A phenylalanine sits in a proline-rich loop on the surface of a bacterial protein, offering a flat, greasy ring to anything that docks nearby. The protein is a lipocalin-like domain-containing protein from Streptomyces pathocidini, and the binder is a nanobody, a single antibody domain that reaches its target mainly through three loops, CDR1, CDR2 and CDR3. Nothing here has been tested at the bench: the structures and the effects of every mutation are model-based predictions.

Target sequence: MMVLSAAQLVGTWTLETVTVTRPGSTITLRNPDVSGMLCYSPDHHLLAMIRLSKAPPAAGSFPLPEFIAYAGCAAISGDQIECRVQIGSDRALVGSVQTRMAVLRDHQLHLSTSYMESEAVLTWRKAAS

Starting nanobody sequence: EVQLVESGGGLVQPGGSLRLSCAASGRTDSIGQVGWFRQAPGKGRELVASISWSGDSTYYPDSVEGRFTISRDNAKRMVYLQMNSLRAEDTAVYYCAAEDYSNRPGEVDYWGQGTQVTVSS

Structure prediction before any mutation:
């Protein structure tokens, strides 16, 4: 079983897809409806910027934000990445800990988070140097 | 926990105006978006206005754009919905709602009890 290492994460990644799964609903966004960059530095800092196209919200829901950005110190523990946010696009992000389950598969980094019966998965590909 | 309490509903004539208020209390430091949904008889809850906690971003569906304005007062922990040029189809129970950033983006985590708005001659 391969465990994600810091060395594998180091570098710049570009966002390919965002998939949000809820009971009875799955939505996948890709270019040009989503774009993003993620950078993990050798000194263990993570920077993420994500732009989503504006769309009508799902029934009973708020709209997704058009722009999400945050940066902070990040650590890898097993299959999890934890980022202590120092700078963020929204005040509620600053001081929070953003935790993602991380799987590296087929040259893509899958970062996911789950809450109750919902899941969000972002797929990233390492940027060409 | 966050509690949301609406006020300002009532009966109004077509073309009239109402201002709804929502008081937020409790642990509000993780609140993302706040806004207003409405539910007419026999229909689901429909978003009519939202505003980010910072106040920089608002959203309105086409059905109310130009007629409804959402605003907020952080010092008083209040959210307002100014409804102008009201029409009979605006008749509904209006709910204050809030998103919690510790959860999924876009999900409503807190609902108020609702306030009735009736537009009738």
């Amino acid at each position: 079983m391969m465990v994600l290492s810091a060395a594998q994460l180091v570098g710049t990644w570009t966002l390919e897809t965002v998939t949000v799964t809820r009971p009875g609903s799955t939505i996948t966004l890709r270019n040009p409806d989503v774009s993003g960059m993620l950078c993990y530095s050798p000194d263990h800092h993570l920077l993420a910027m994500i732009r989503l196209s504006k769309a009508p919200p799902a029934a009973g829901s708020f709209p997704l934000p058009e722009f999400i950005a945050y940066a902070g110190c990040a650590a890898i523990s097993g299959d999890q990445i934890e980022c202590r946010v120092q700078i963020g696009s929204d005040r509620a992000l600053v001081g929070s800990v953003q935790t993602r389950m991380a799987v590296l598969r087929d040259h893509q980094l899958h970062l996911s988070t789950s809450y109750m019966e919902s899941e969000a998965v972002l797929t990233w590909r390492k940027a060409a140097s | 926990e966050v509690q949301l309490v609406e006020s300002g509903g009532g009966l109004v004539q077509p073309g009239g105006s109402l201002r709804l208020s929502c008081a937020a209390s409790g642990r509000t430091d993780s609140i993302g978006q706040v806004g207003w949904f409405r539910q007419a008889p026999g229909k689901g809850r429909e978003l009519v206005a939202s505003i980010s906690w910072s106040g920089d971003s608002t959203y309105y569906p086409d059905s109310v754009e130009g007629r409804f304005t959402i605003s907020r007062d952080n010092a008083k922990r209040m959210v307002y919905l100014q409804m102008n040029s009201l029409r009979a189809e605006d008749t509904a129970v209006y709910y204050c709602a809030a998103e919690d950033y510790s959860n999924r983006p876009g999900e409503v985590d807190y609902w108020g009890q609702g306030t009735q708005v009736t537009v009738s001659s």

Residues are numbered sequentially along each chain, not by an antibody scheme. The phenylalanine is F62 of the target, in a loop with P63, L64 and P65. Around it the site also offers the aromatic ring of Y115, the positive charge of R22 and the negative charge of D90. For the starting nanobody the model settles on no reliable placement, so its contacts cannot be described. Each variant below is built from the best design so far and compared with it.

## P105D with G106L

What happens when two neighbors in CDR3 change together, P105 to an acid and G106 to a bulky greasy residue? The pair is predicted to be harmless but no help, so the starting nanobody remains the best design so far. In the variant, the backbone of D105 hydrogen-bonds to target R22 and the residue rests against Y115. L106 pairs backbone to backbone with F62 and touches P63 and L64. With no reliable starting placement to compare, the contacts cannot say why these additions bring no gain.

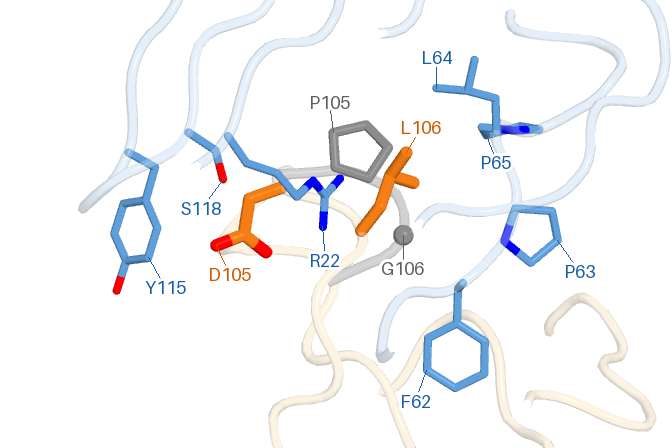
P105D and G106L in close-up, with the old side chains gray, the new ones orange and target residues including R22, F62, L64 and Y115 blue. Each close-up shows one of several predicted models, with close polar atoms joined by dashes; a bond that most other predictions lack is treated as absent in the text.

## S52R

Could a long, positively charged side chain be useful at position 52, in the middle of CDR2? This variant is predicted to bind more tightly, and R52 is carried forward in the new best design so far. The new arginine forms a salt bridge with target D90. Since this is the only mutation, the predicted gain belongs to it, and the likely reason is simple: opposite charges attract.

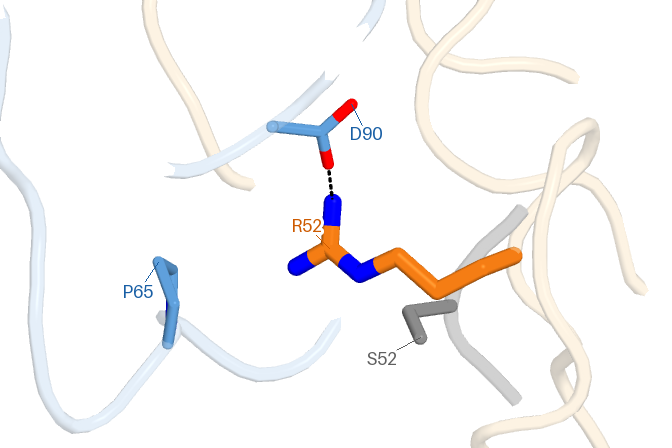
S52R in close-up, with target residues P65 and D90.

## S50W with R104K

Now CDR2 and CDR3 change at once: S50 becomes a large tryptophan, and R104 becomes lysine, keeping its positive charge. What should follow? The variant is expected to be a far weaker binder, and it is set aside. In the best design so far, S50 lies against F62, while R104 hydrogen-bonds to S118 and touches A120, despite sitting near the like charge of R22. In the variant neither residue has a dependable placement. Tryptophan's size may be too much beside F62, but the two mutations are not separated.

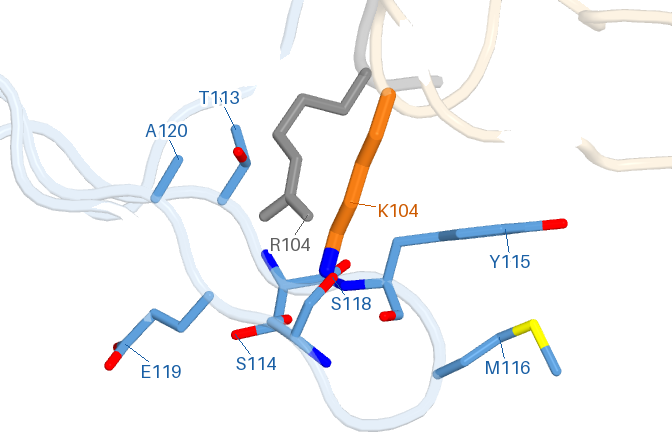
R104K laid onto the earlier design's pose, with target residues including Y115, S118 and A120.

## Q33E with D109E

What if Q33 in CDR1 becomes glutamate, and D109 near the end of CDR3 becomes the same acid with a longer side chain? The pair comes out ahead in the prediction, and both mutations are carried forward. The contacts do not explain it. Q33 touches F62 and P63 and its side chain hydrogen-bonds to the backbone of P63; E33 keeps only F62. At position 109, both acids hydrogen-bond to Y115 and rest against it. Neither mutation can be credited alone.

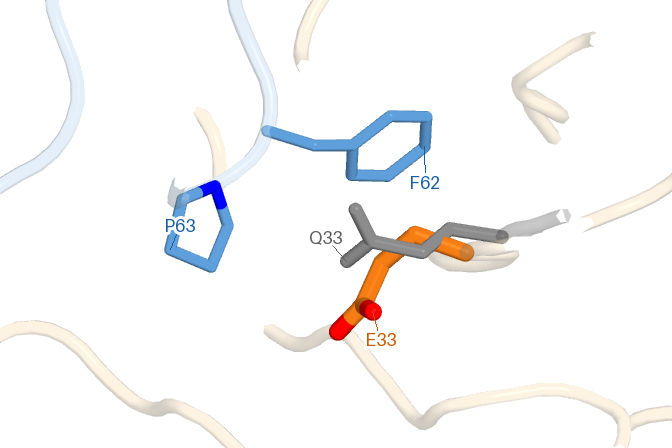
Q33E in close-up, with target residues F62 and P63.

## S54D

S54 sits in CDR2, two positions from the arginine at 52. Would a negative charge serve better there than a small, neutral serine? No: this mutation is predicted to diminish binding greatly, and S54 stays. The serine only grazes D90 and R91. The aspartate gains a side-chain hydrogen bond to the backbone of R91 and rests against that residue, yet it also comes close to D90, another negative charge. Repulsion between the two acids probably outweighs the new contacts.

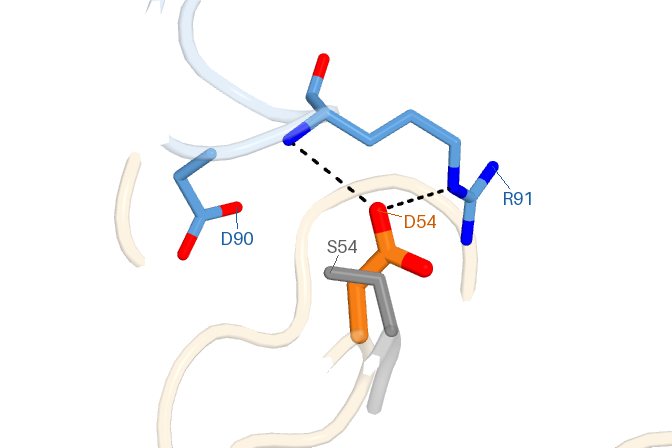
S54D in close-up, with target residues D90 and R91.

## Y59F with E99Y

Suppose Y59, at the end of CDR2, loses its hydroxyl to become phenylalanine, while E99, early in CDR3, becomes tyrosine. Does the swap of polarity pay? It is predicted to be very harmful, and the best design so far stands. There, Y59 lies against P57 and P63, and E99 lies against F62. The variant has no dependable placement for either replacement, so the contacts cannot say which mutation does the damage, or how.

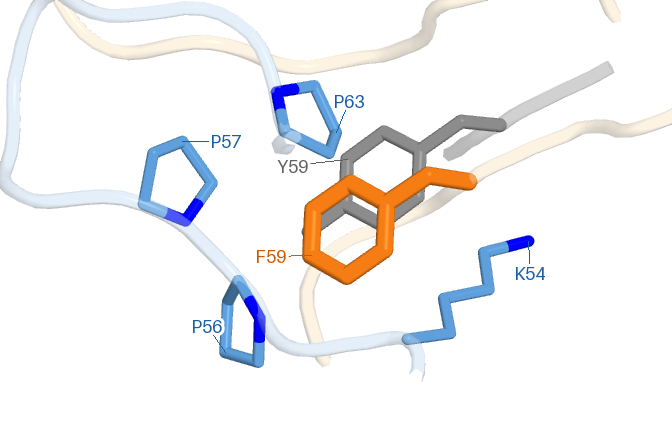
Y59F in close-up, with target residues including P56, P57 and P63.

## D100N with R104F

Two CDR3 residues lose their charge here: D100 becomes asparagine and R104 becomes phenylalanine. Is that loss affordable? The variant is predicted to bind more tightly, and N100 and F104 both join the best design so far. Position 100 has no lasting target contact before or after. Position 104 changes a great deal: the arginine rests only against Y115, whereas the phenylalanine reaches V20, T113, S114, Y115, S118, E119 and A120. A broad aromatic side chain plausibly suits this surface better than a charged one, though the pair was not split.

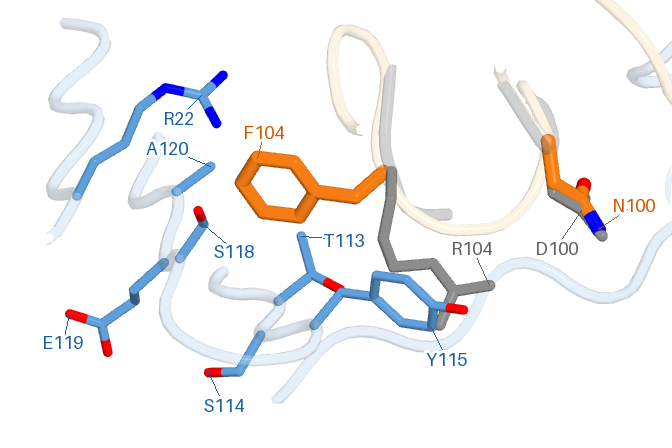
R104F and D100N in close-up, with target residues including R22, Y115, S118 and A120.

## S50R with F104Y

What if S50 becomes a long, charged arginine and F104 gains a hydroxyl as tyrosine? The variant is expected to be a weaker binder, so S50 and F104 remain. R50 still touches F62, as the serine does. Y104 keeps most of its neighbors, loses S114 and adds a side-chain hydrogen bond to the backbone of E119. Elsewhere, the hydrogen bonds from S102 to Q98 and from E109 to Y115 disappear. Those losses may outweigh the new bond, but the prediction cannot assign them to one mutation.

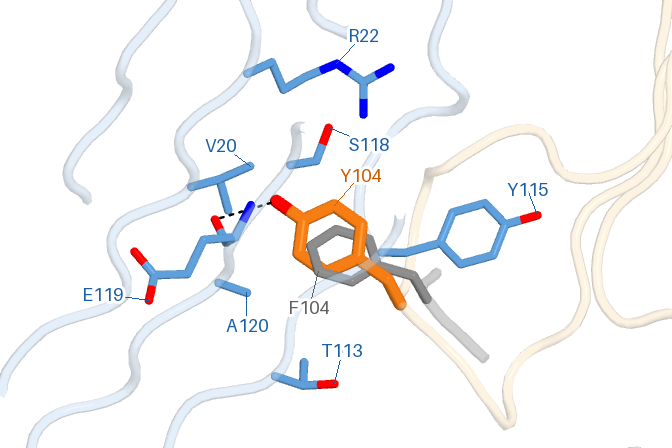
F104Y in close-up, with target residues including T113, Y115, S118 and E119.

## P105G

Proline is rigid and glycine is the most flexible residue of all. Does the exchange matter at position 105 in CDR3? Hardly: it is predicted to leave binding about where it was, and P105 is kept. The proline's contact with target P65 goes, and the backbone of G105 hydrogen-bonds to R22 instead. S54 also gains hydrogen bonds to D90 and to the backbone of R91, while S102 loses its bond to Q98. Gains and losses seem to offset one another.

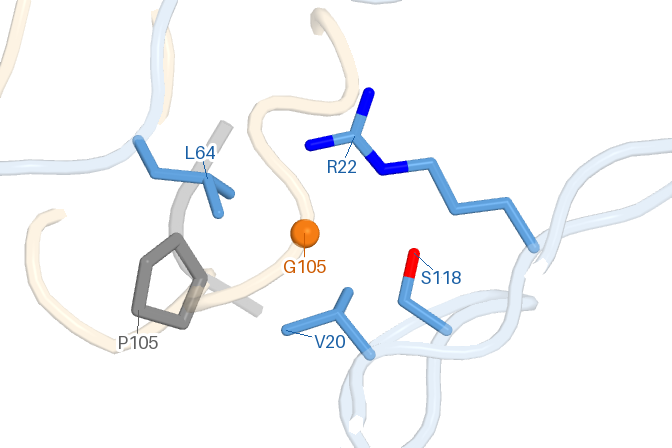
P105G, with the old binder laid onto the new pose and target residues including V20, R22 and S118.

## R52N with Y101F

This variant replaces the charged R52 in CDR2 with asparagine and removes the hydroxyl of Y101 in CDR3. How much is lost? In the prediction, almost nothing: it ranks level with the best design so far, which is retained. N52 has no lasting target contact, so the salt bridge with D90 is gone. F101 still touches P65, D90 and L93, exchanging A92 for I68. The similar greasy contact at 101 may help to hide the cost of the lost charge pair, but the two effects cannot be separated.

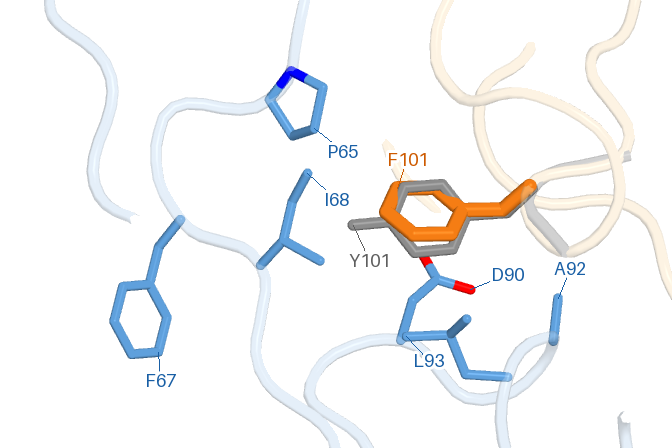
Y101F in close-up, with target residues including P65, I68, D90 and L93.

## S50Y with Y101W

Can both positions take a larger aromatic residue, tyrosine at 50 in CDR2 and tryptophan at 101 in CDR3? Together they come out behind in the prediction, and neither is adopted. Y50 touches F62, as the serine does, and adds P63. W101 keeps P65, D90 and L93 but loses A92. Meanwhile E33 leaves F62, and Y59 leaves P57 and P63. Extra bulk has perhaps displaced these neighbors, though which of the two residues is responsible stays open.

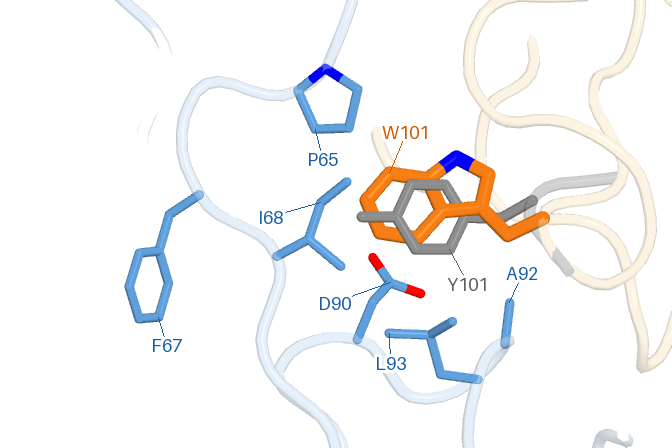
Y101W in close-up, with target residues including P65, D90, A92 and L93.

## Y101F with V108Y

Here Y101 becomes phenylalanine again, this time alongside V108, late in CDR3, which becomes tyrosine. Is the result the same as before? Far from it: the variant is predicted to bind much more weakly, and it is not carried forward. In the best design so far, Y101 lies against P65, D90, A92 and L93, and V108 touches F62. The variant offers no reliable placement for either replacement. Tyrosine may be too large where a compact valine meets F62, but the contacts cannot confirm that.

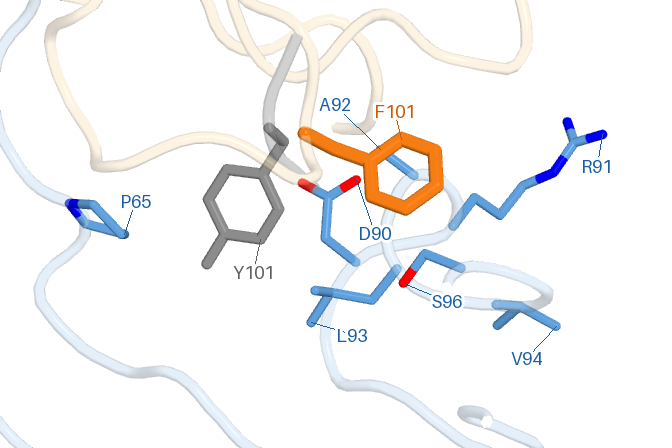
Y101F laid onto the earlier design's pose, with target residues including P65, D90, A92 and L93.

## I31Q with F104L

If position 104 wants a greasy side chain, will leucine do, with I31 in CDR1 changed to polar glutamine at the same time? The pair is predicted to diminish binding, and F104 and I31 stay. The isoleucine only skims A92, and Q31 has no lasting contact. L104 touches just Y115 and S118, where the phenylalanine reaches seven residues. Leucine is smaller and has no aromatic ring, which probably accounts for the thinner contact, although I31Q may contribute to the weaker prediction.

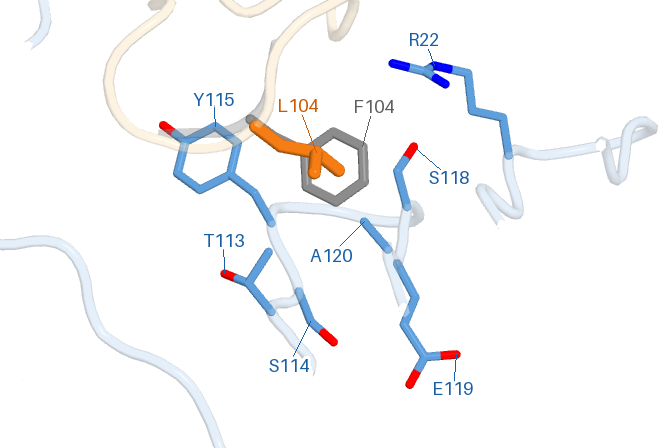
F104L in close-up, with target residues including T113, Y115, S118 and A120.

## V34M with Y59K

V34, in CDR1, becomes the longer methionine, and Y59, in CDR2, becomes a charged lysine. Does the target accept them? The variant is expected to be a weaker binder, and the best design so far is unchanged. Position 34 merely brushes F62 either way. Position 59 keeps P63 but loses P57. A flexible, charged lysine is likely a poorer partner for prolines than an aromatic ring, but the pair leaves some doubt.

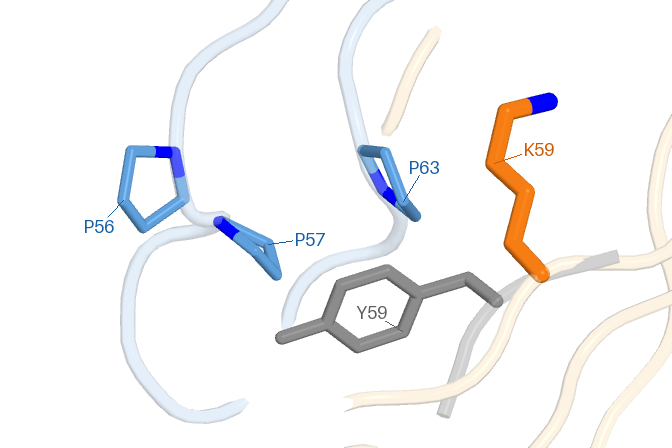
Y59K in close-up, with target residues P56, P57 and P63.

## S30R

Would an arginine in CDR1, at position 30, add something useful at the edge of the site? It adds contacts but is predicted to make no real difference to binding, so S30 is kept. The serine only skims A92. The arginine side chain hydrogen-bonds to the backbone of V94 and rests against S96, and S54 gains a hydrogen bond to D90. Why these additions bring no predicted gain is not evident from the contacts.

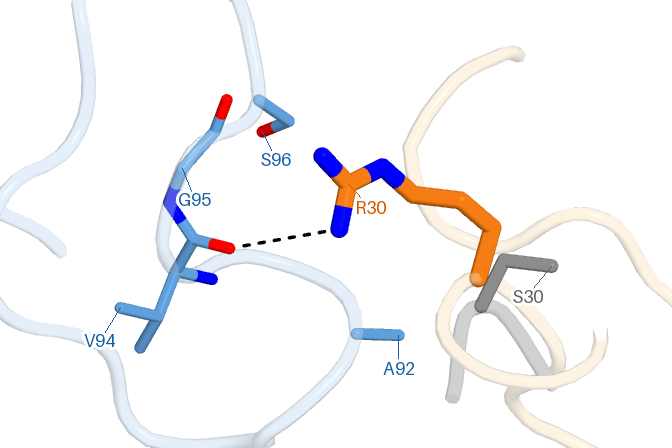
S30R in close-up, with target residues A92, V94, G95 and S96.

## P105E with E107P

In CDR3, what if proline and glutamate trade places, so that 105 becomes the acid and 107 the proline? This exchange is predicted to be harmful, and it is dropped. E107 forms a salt bridge with R22, hydrogen-bonds to S118 and touches Y115. P107 touches Y115 and M116 but, being uncharged, cannot replace the salt bridge. E105 gives up P65 for a backbone hydrogen bond to S118, and F104 loses T113, S114 and Y115. The missing charge pair is a plausible cause, not an isolated one.

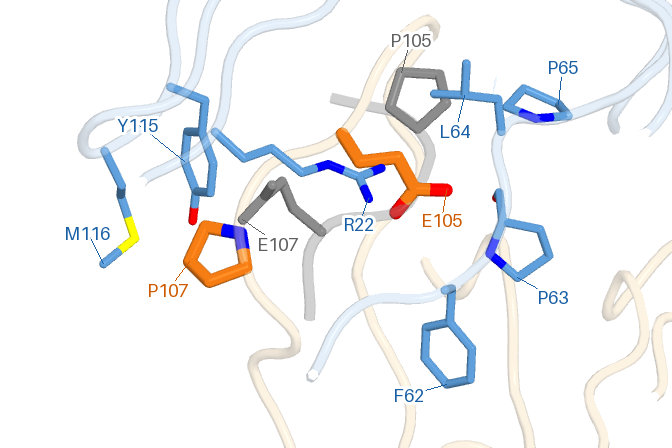
E107P and P105E in close-up, with target residues including R22, P65, Y115 and M116.

## E99K with Y101F

Can the charge at position 99 in CDR3 be reversed, from glutamate to lysine, while Y101 becomes phenylalanine? Apparently so: the variant is predicted to match the best design so far without passing it, and is not adopted. Both E99 and K99 lie against F62. F101 keeps A92 and L93, loses P65 and D90, and gains S96. F104 also loses V20 and T113, while S54 gains a hydrogen bond to D90. The changes appear to balance.

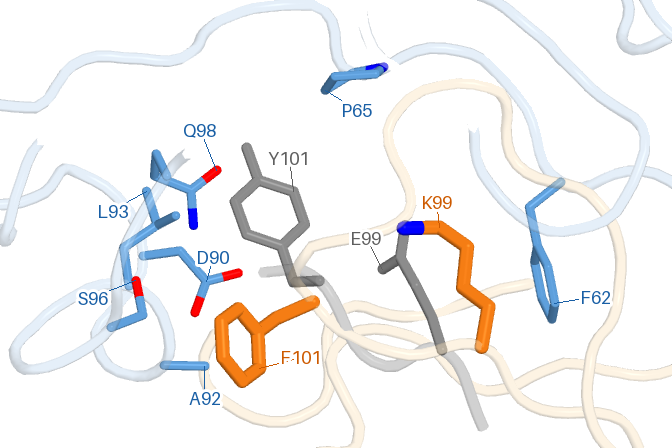
Y101F and E99K in close-up, with target residues including F62, P65, L93 and S96.

## G32V with V108D

Last, G32 in CDR1 gains a branched side chain as valine, and V108 in CDR3 becomes a charged aspartate. What does the interface make of that? The pair is predicted to be severely harmful and is rejected. The whole pose shifts. V108's contact with F62 is replaced by a hydrogen bond and contact between D108 and Y115, while V32 only skims A92. L47 loses F62 and Y101 loses P65. A charge is probably a poor substitute for a greasy side chain beside F62, but G32V may share the blame.

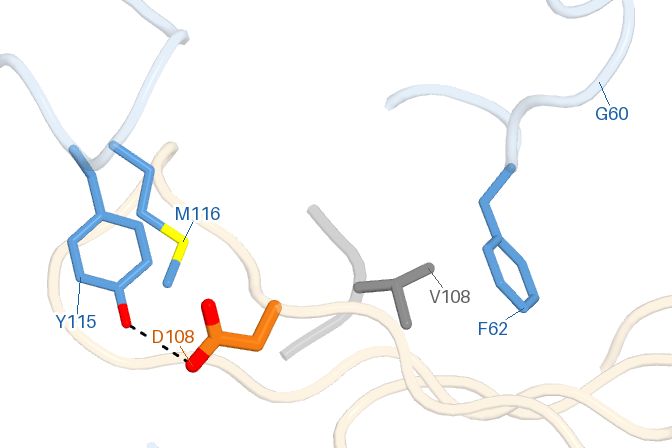
V108D in close-up, with target residues G60, F62, Y115 and M116.

## What this target wants from a binder

The best design overall carries Q33E, S52R, D100N, R104F and D109E, and is predicted to bind far more tightly than the starting nanobody. The model places its interface with moderate confidence.

Final nanobody sequence: EVQLVESGGGLVQPGGSLRLSCAASGRTDSIGEVGWFRQAPGKGRELVASIRWSGDSTYYPDSVEGRFTISRDNAKRMVYLQMNSLRAEDTAVYYCAAENYSNFPGEVEYWGQGTQVTVSS

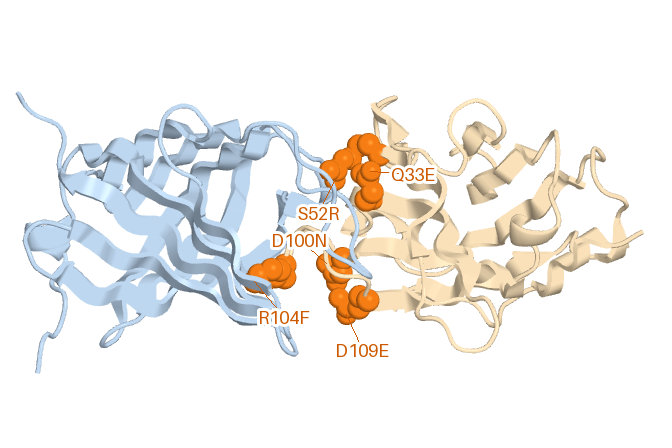
The whole final complex, with the target pale blue, the binder pale orange and the side chains that differ from the start shown as orange spheres.

The predictions favor a binder that surrounds F62 with modest side chains. S50 and V108 both touch it, and every larger residue tried at 50, like both the tyrosine and the aspartate tried at 108, ranks lower, always with a second mutation present. At 104 they favor phenylalanine, which spreads across Y115 and its neighbors; the lysine, tyrosine and leucine variants all fall behind, again in pairs. Y59 seems worth keeping against P57 and P63, since both variants that replace it do worse.

Charge matters at the edges. Arginine at 52 is the clearest single gain, facing D90, though the R52N pair shows that its salt bridge is not indispensable. An acid at 54, near the same D90, is the clearest thing to avoid. E107 is best kept opposite R22, with the caution that its only replacement came alongside P105E. Glutamates at 33 and 109 are favored as a pair, for reasons the contacts do not show.

Other positions look more forgiving. P105 tolerates glycine alone, and Y101 tolerates phenylalanine in two of three pairings, while the one tryptophan variant ranks lower. S30R is a useful reminder that more contacts need not mean stronger predicted binding.